The target is a fimbrial biogenesis chaperone from Providencia, possibly a single domain of it. Its binding site is a β-strand and the loop leading into it, against which a 63-residue minibinder lays a strand of its own.

Target sequence: MQLVNENKWPALVQVWLDNGDPSELPENIKTPFSITPPIFKMSPDSGQNLRITYLGSNLPKDKESIFYLNVLEIPPESEDSVSLDKNTMQIAIRSRIKLLYRPIGIKMPSQINEKLSFSIKRTNKGNEVLVKNNSPWYITFQNVELSLGNKKLDLVENMVAPFSEIYLMRDNGTAIPNDFINAKKINYSII

Starting binder: GKKLRLIIEVPPNEKRVILKPYAQIDDNTSVILKIGLVGEEITQEAKLPNGDTLEIIVRRKKQ

A model of the two together, with the target as the first chain:
Amino acid sequence: MQLVNENKWPALVQVWLDNGDPSELPENIKTPFSITPPIFKMSPDSGQNLRITYLGSNLPKDKESIFYLNVLEIPPESEDSVSLDKNTMQIAIRSRIKLLYRPIGIKMPSQINEKLSFSIKRTNKGNEVLVKNNSPWYITFQNVELSLGNKKLDLVENMVAPFSEIYLMRDNGTAIPNDFINAKKINYSII
Amino acid sequence: GKKLRLIIEVPPNEKRVILKPYAQIDDNTSVILKIGLVGEEITQEAKLPNGDTLEIIVRRKKQ
Repeated sequence: MQLVNENKWPALVQVWLDNGDPSELPENIKTPFSITPPIFKMSPDSGQNLRITYLGSNLPKDKESIFYLNVLEIPPESEDSVSLDKNTMQIAIRSRIKLLYRPIGIKMPSQINEKLSFSIKRTNKGNEVLVKNNSPWYITFQNVELSLGNKKLDLVENMVAPFSEIYLMRDNGTAIPNDFINAKKINYSII
Repeated sequence: GKKLRLIIEVPPNEKRVILKPYAQIDDNTSVILKIGLVGEEITQEAKLPNGDTLEIIVRRKKQ
């Protein structure tokens, strides 16, 4: 994986993986991977290659596992930045990118629609769409749309873990109208 | 890319303000700021990884 510094000045970069909790401190996180180098300085417009090595842990062999690559870019401190007599602003940018570990031999189903199921359920929050992912892959929706004749209803995009289920709701946070309970067509696209 | 704005207003009667705010910009990007405000306003821009520009304005509230 290659990183590029697009700023006009050098940056200190720290990288680490997390298990899904973005608030956890890097020194407290254990993953079955190592990253080399974990901290480095980047000159303007320079690139840095990261080496991510699997250390041979007991990850599931029948489904994907998800981790998150964190990239924290810290601008250099000048001697003026320690002065309290003038305006200062330092901006550190944290990027958090999904990292999927795919075991050897699990392939994307040729017909993903046969591995996804959608149903409308009545819950304590009203009508919701239950999405069930019966595949070994993480599925990220770009959009999900219910159709009832000429009427259409957009749902919130979500990610569904392998062999897992999640409820979707409308973009505006309101329950699905009762007339859509008999909707028989769901259109979706996957990233 | 788009231009996004983050406005931070502080009480008007403090001569020196030091802030370390955190802001989630989108699902994949957050910013961590270290701000020392002595004057009335400070403005800076940062380029985000997706190509958008974030303008950050820190200023005193008017009384």

All structures and binding outcomes here are computed, and none comes from an experiment. Substitutions are always in the binder, and each trial is built on and compared with the best design so far.

Trial 1 is R16Y/E41Q/A46G. Arg16 touches target Leu84, hydrogen-bonds to its backbone and forms a salt bridge with target Asp85. The Glu41 backbone bonds to target Asn87, and Ala46 rests on target Ile91. Are these substitutions likely to reinforce the interaction?

Result: No, they likely undermine it severely, and no reliable bound arrangement emerges. Losing the salt bridge, or loosening a strand with glycine, could be responsible.

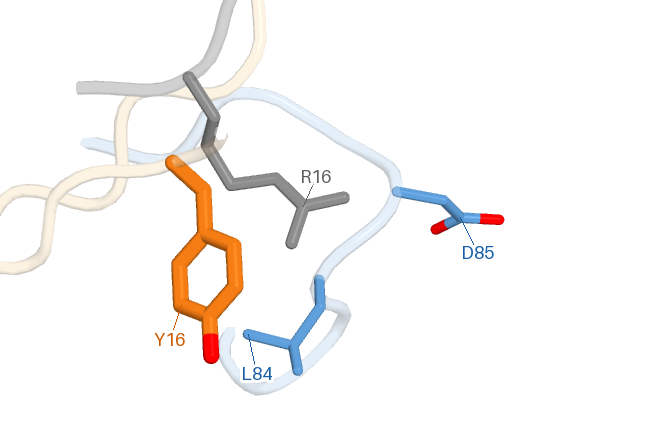
R16Y beside target Leu84 and Asp85, with the old side chain gray, the new one orange and target residues blue. Throughout, dashed lines are the polar contacts of just the one model drawn; the description keeps to bonds found in a majority of the models.

Trial 2 is N28D/A46L. Asn28 pairs backbone to backbone with target Arg96, and Ala46 contacts target Ile91. With both replaced, is binding predicted to drop?

Result: Yes, it is predicted to drop. Asp28 keeps the pairing and Leu46 reaches target Ile91 and Ile93, but Lys34 stops packing against target Gln90 and Glu41 loses its bond to target Asn87. The larger leucine may gain local contact at the expense of fit elsewhere.

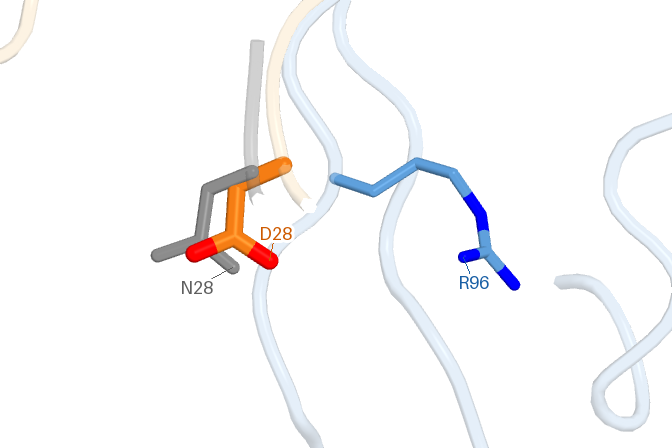
N28D beside target Arg96.

Trial 3, R16N/N28L/E41Q, changes the residues that meet target Leu84 and Asp85, Arg96, and Asn87, respectively. Is this a stronger or a weaker predicted binder?

Result: A much weaker one in the prediction, with no dependable placement. Asparagine cannot reproduce arginine's salt bridge, though its effect is not separated from the others.

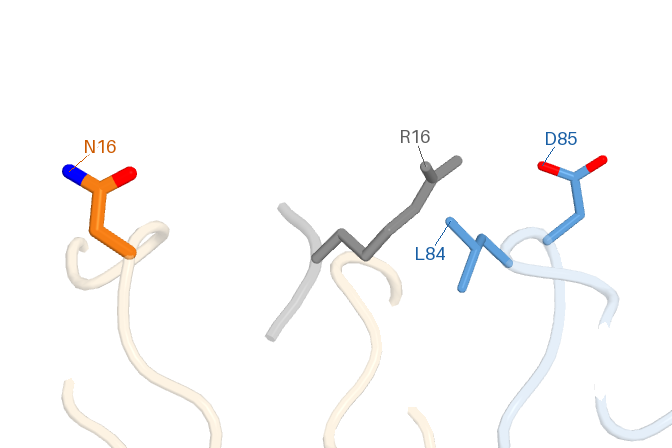
R16N overlaid on the earlier pose, near target Leu84 and Asp85.

Trial 4 is S30E/A46E. Ser30 pairs with the backbone of target Arg94, and Ala46 lies against target Ile91. Briefly, what is the predicted effect on binding?

Result: Predicted binding is impaired, and the binder's position becomes uncertain. A carboxylate beside the hydrophobic target Ile91 is a plausible cost.

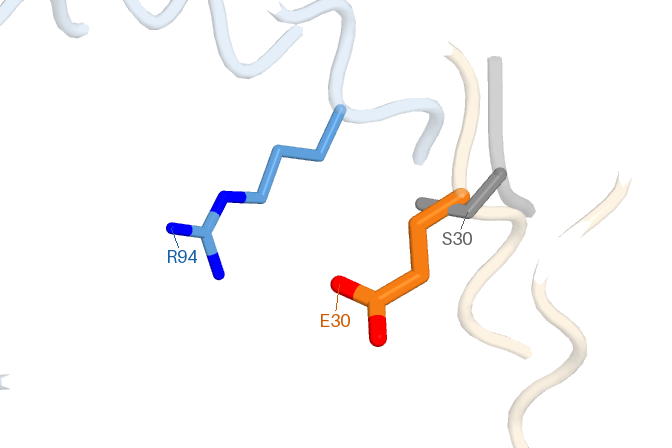
S30E beside target Arg94.

Trial 5 is I32P/K34Q/V38L. Ile32 and Lys34 pair with target Ala92 and Gln90, while Val38 touches target Asp85 and Lys86 and bonds through its backbone to Asn87. Would the changes be expected to raise or lower binding?

Result: Lower it sharply, most likely, with no convincing complex. Proline has no amide hydrogen to donate, so it probably interrupts the strand pairing.

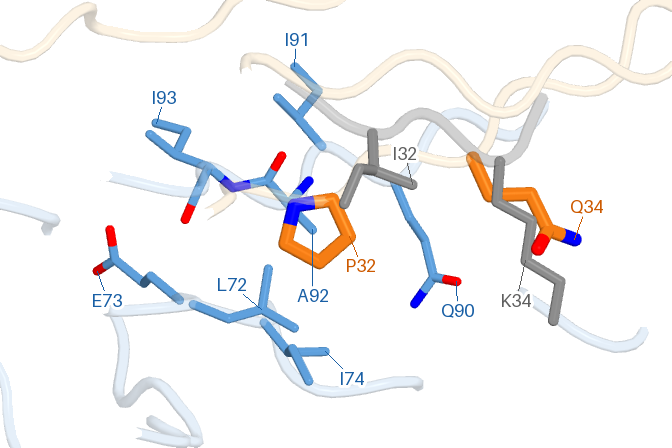
K34Q and I32P overlaid on the earlier pose, along target Gln90 to Ile93.

Trial 6 is K34A/L37V. Lys34 both pairs with and leans on target Gln90, and Leu37 grazes target Asn87. Is the variant predicted to strengthen or weaken binding?

Result: It is predicted to weaken binding greatly, leaving no settled pose. Alanine offers less packing and favors strands only weakly, but the contacts do not fully explain so large a loss.

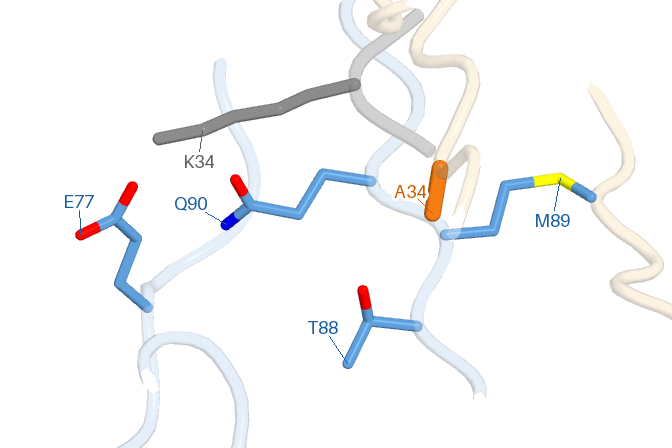
K34A overlaid on the earlier pose, near target Glu77 and Gln90.

Trial 7 is L33G/K34A/I35W. Leu33 lies against target Ile91, Lys34 against target Gln90, and Ile35 brushes target Thr88 and Met89. Is the interaction likely to be reinforced?

Result: No, it is likely undermined badly, and the binder cannot be placed reliably. Stripping two side chains and adding a bulky third may distort the pairing strand.

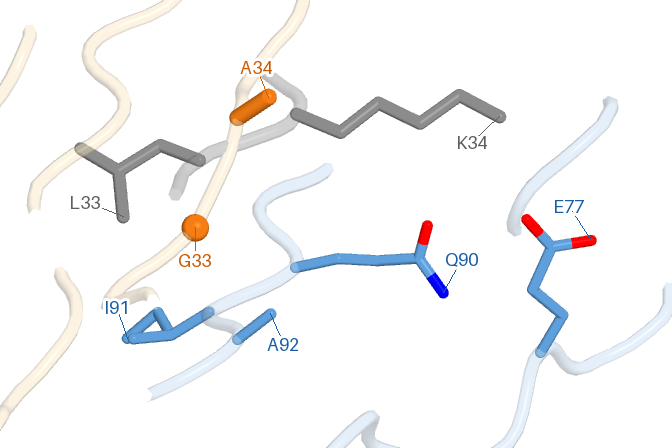
K34A and L33G overlaid on the earlier pose, near target Gln90 and Ile91.

Trial 8 is G36K/Q44E. Gly36 bonds through its backbone to target Thr88, and Gln44 touches target Met89 and bonds to its backbone. Assuming both substitutions are made, is binding predicted to drop?

Result: No, it is predicted to rise, and both are carried forward. Lys36 keeps the strand pairing and bonds to the backbones of target Asp80, Ser81 and Ser83. Glu44 loses its hydrogen bond but still touches target Met89. Binder Val31, Ile35 and Lys47 gain contacts with target Ile91, Met89 and Asn7, respectively. Lysine may help by carrying a hydrogen-bond donor to carbonyls that glycine cannot reach, although it is not tested alone.

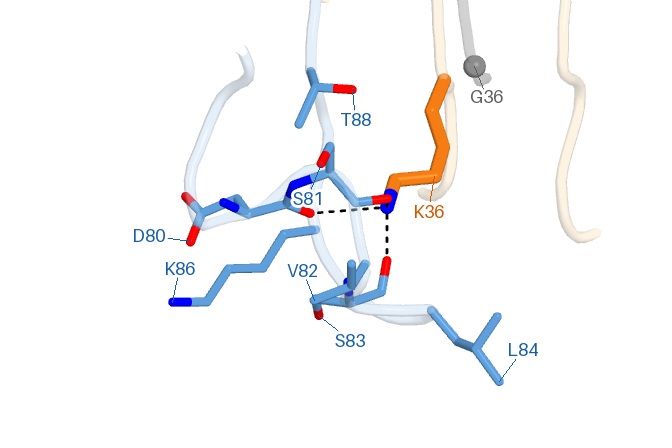
G36K among target Asp80, Ser81, Ser83 and Thr88.

Trial 9 is I35L/L37A/E41K. Ile35 now contacts target Met89, Leu37 skims target Asn87, and the Glu41 backbone bonds to that same asparagine. Which better describes the variant, stronger or weaker than the best design so far?

Result: It is a far weaker predicted binder, with no well-defined pose. Trading away a β-branched residue and trimming Leu37 may destabilize the strand, and the charge reversal could also contribute.

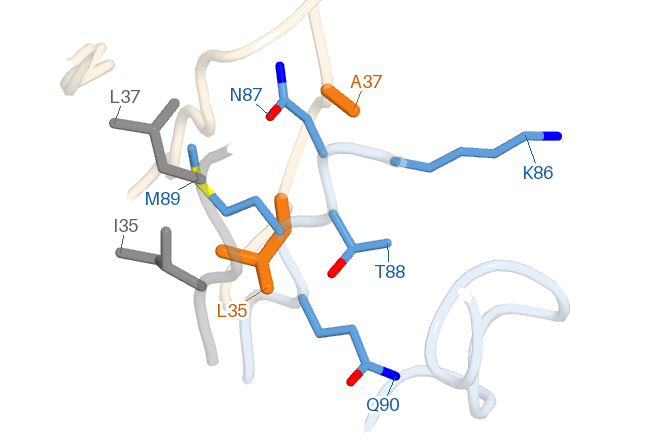
I35L and L37A overlaid on the earlier pose, near target Asn87 and Met89.

Trial 10, N28F/S30V, replaces two residues whose backbones pair with target Arg96 and Arg94. In short, what happens to predicted binding?

Result: Predicted binding is heavily impaired, and no trustworthy complex forms. Hydrophobic groups may suit this arginine-bearing stretch poorly, but backbone contacts alone cannot explain the outcome.

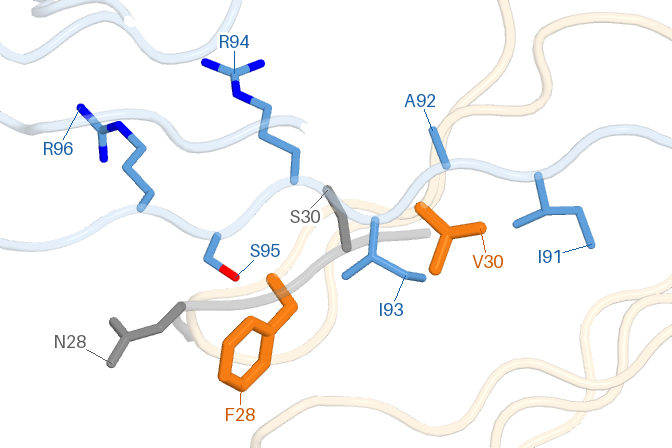
S30V and N28F along target Ile91 to Arg96.

Trial 11 is L19M/N28T/D52N. Asn28 pairs with target Arg96, while Leu19 and Asp52 have no persistent target contact. Would this be expected to raise or lower binding?

Result: Raise it, most likely, and all three substitutions are kept. Thr28 preserves the pairing, and Met19 and Asn52 still make no lasting contact. Ala46 gains target Trp9, Lys47 gains target Glu6, and Arg16 bonds to the target Leu84 backbone, while Ile35 loses target Met89. The benefit seems indirect, perhaps from a subtle change in how the binder's sheet sits.

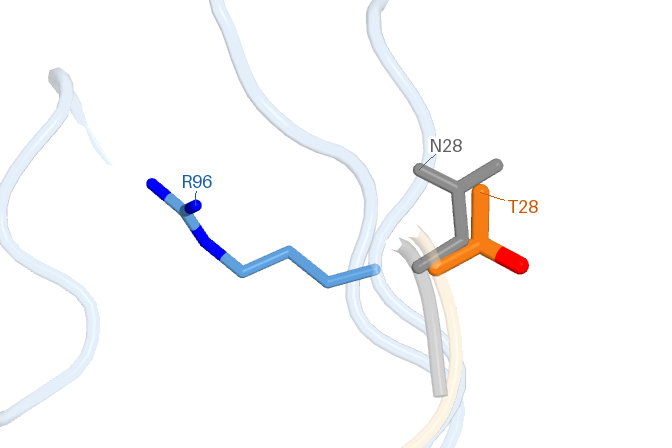
N28T beside target Arg96.

Trial 12 is L33F/I42S/I56D. Leu33 contacts target Ile91, Ile42 covers target Asn87 to Met89, and Ile56 bridges target Met89 and Ile91. Is binding predicted to strengthen or weaken?

Result: It is predicted to weaken drastically, with no credible pose. Serine and aspartate probably dismantle the hydrophobic surface that receives target Met89 and Ile91, and phenylalanine may crowd it.

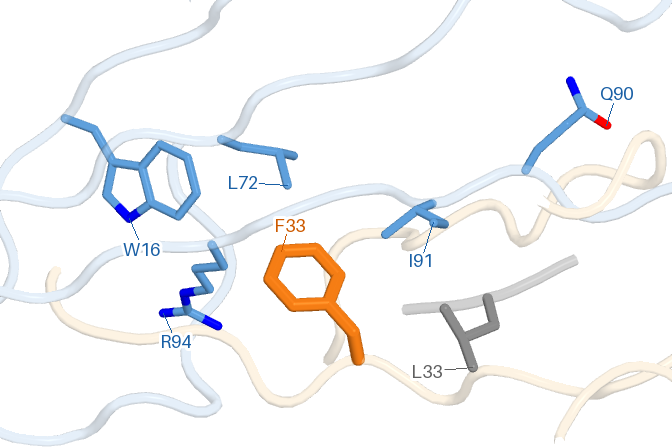
L33F overlaid on the earlier pose, near target Leu72 and Ile91.

Trial 13 is I32E/A46G/I56K. Ile32 pairs with target Ala92, Ala46 touches target Trp9 and Ile91, and Ile56 meets target Met89 and Ile91. Is this likely to reinforce the interaction?

Result: No, it likely undermines it greatly, and the placement is unresolved. Two new charges and a missing methyl group presumably spoil the nonpolar center of the interface.

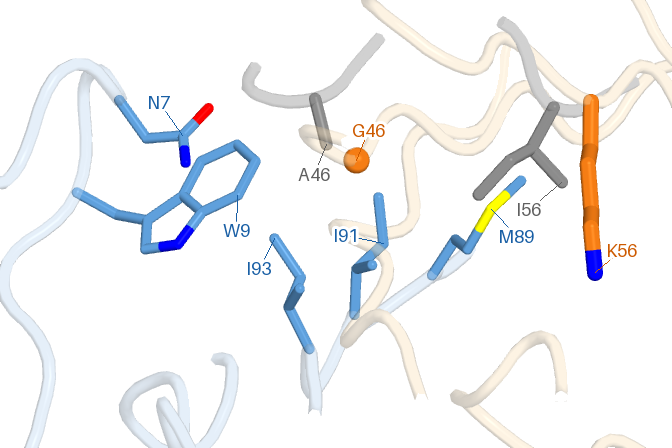
I56K and A46G overlaid on the earlier pose, near target Trp9, Met89 and Ile91.

Trial 14 is R16L/L37I/V58P. Arg16 touches and bonds to target Leu84, while Leu37 and Val58 only graze target Asn87 and Met89, respectively. If these are introduced, is binding predicted to drop?

Result: Yes, it is predicted to drop steeply, with no clear bound position. Leucine cannot make arginine's side-chain hydrogen bond, and proline within a strand may damage the binder's own fold.

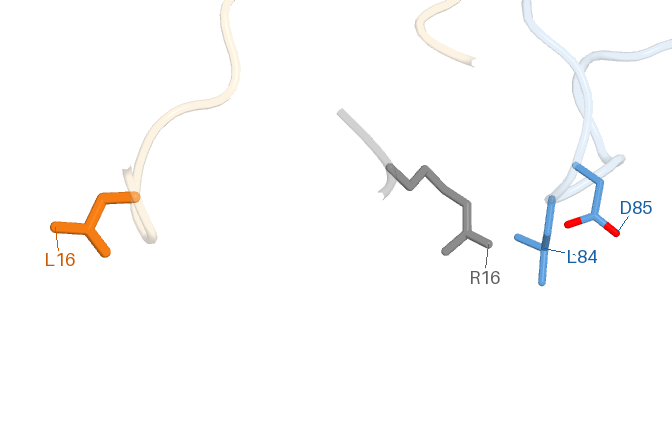
R16L overlaid on the earlier pose, near target Leu84 and Asp85.

Trial 15 is K20E/P21K/K36Q. Lys20 and Pro21 have no regular target contact. Lys36 pairs with target Thr88 and bonds to the backbones of target Asp80, Ser81 and Ser83. Is the variant a stronger or a weaker predicted binder?

Result: A stronger one, as modelled, and all three substitutions are retained. Gln36 keeps the pairing and bonds to the backbones of target Ser83 and Lys86. Arg16 loses its bond to target Leu84, and Lys34 its packing against target Gln90. Position 36 apparently needs no positive charge, since a neutral donor also serves. Removing a strand proline may help the fold too.

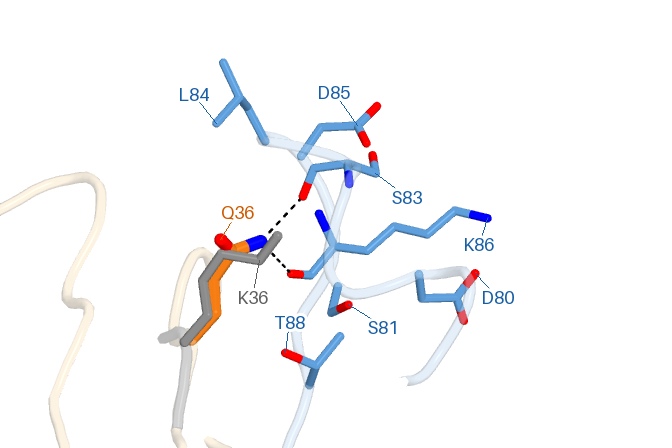
K36Q near target Asp80, Ser81, Ser83, Lys86 and Thr88.

Trial 16 is T28W/I32S/I56F. Thr28 and Ile32 pair with target Arg96 and Ala92, and Ile56 sits against target Met89 and Ile91. Briefly, how is binding expected to respond?

Result: It is expected to suffer greatly. Those contacts persist, and Trp28 adds packing against target Tyr68, Arg96 and Lys98. However, the binder shifts, Val31 leaves target Ile91 and Ala46 leaves target Trp9. The bulky rings may displace the sheet, while serine supports a strand less well than isoleucine.

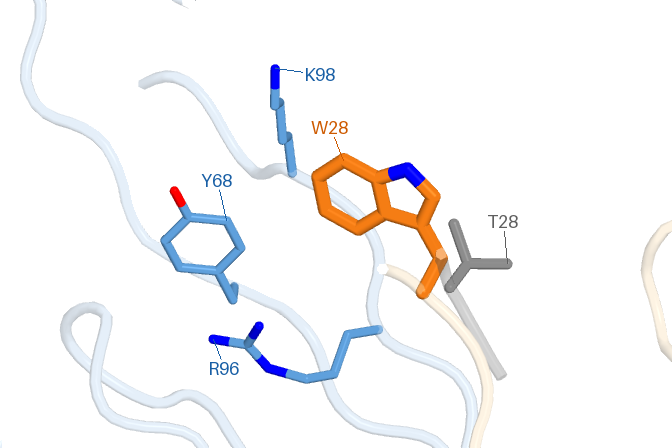
T28W near target Tyr68, Arg96 and Lys98.

The best design overall comes from trial 15. It carries L19M/K20E/P21K/N28T/G36Q/Q44E/D52N and is predicted to bind far better than the start. Its confidently modelled interface includes a salt bridge from Glu44 to target Lys8.

Final binder: GKKLRLIIEVPPNEKRVIMEKYAQIDDTTSVILKIQLVGEEITEEAKLPNGNTLEIIVRRKKQ

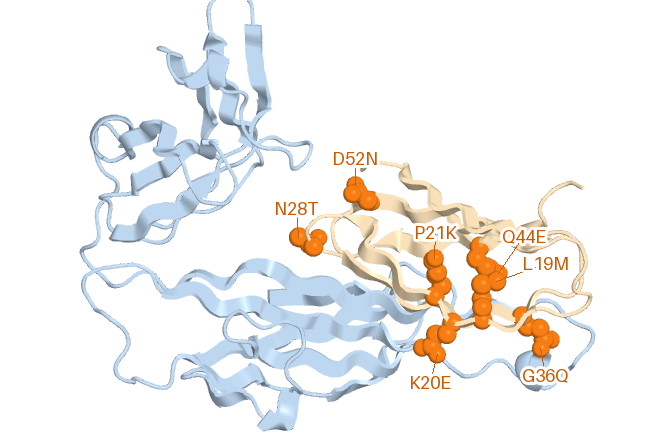
The final complex, with the target pale blue, the binder pale orange and side chains that differ from the start as orange spheres.

The predictions favor a binder that pairs with the target's strand, joining the backbones of binder positions 28, 30, 32, 34 and 36 to target Arg96, Arg94, Ala92, Gln90 and Thr88. Aliphatic side chains at binder positions 31, 33, 42, 48 and 56 cover target Met89, Ile91 and Ile93, with a small alanine at 46 against target Trp9 and Ile91. The target's loop suits a long hydrogen-bond donor at binder position 36, supported by Arg16 and by backbone bonds from binder positions 38, 39 and 41 to target Asn87.

Because every trial combines substitutions, individual preferences remain inferences. The predictions argue against new prolines or glycines in strands, charges in the hydrophobic patch, and large aromatic residues along the interface, even where they add contacts.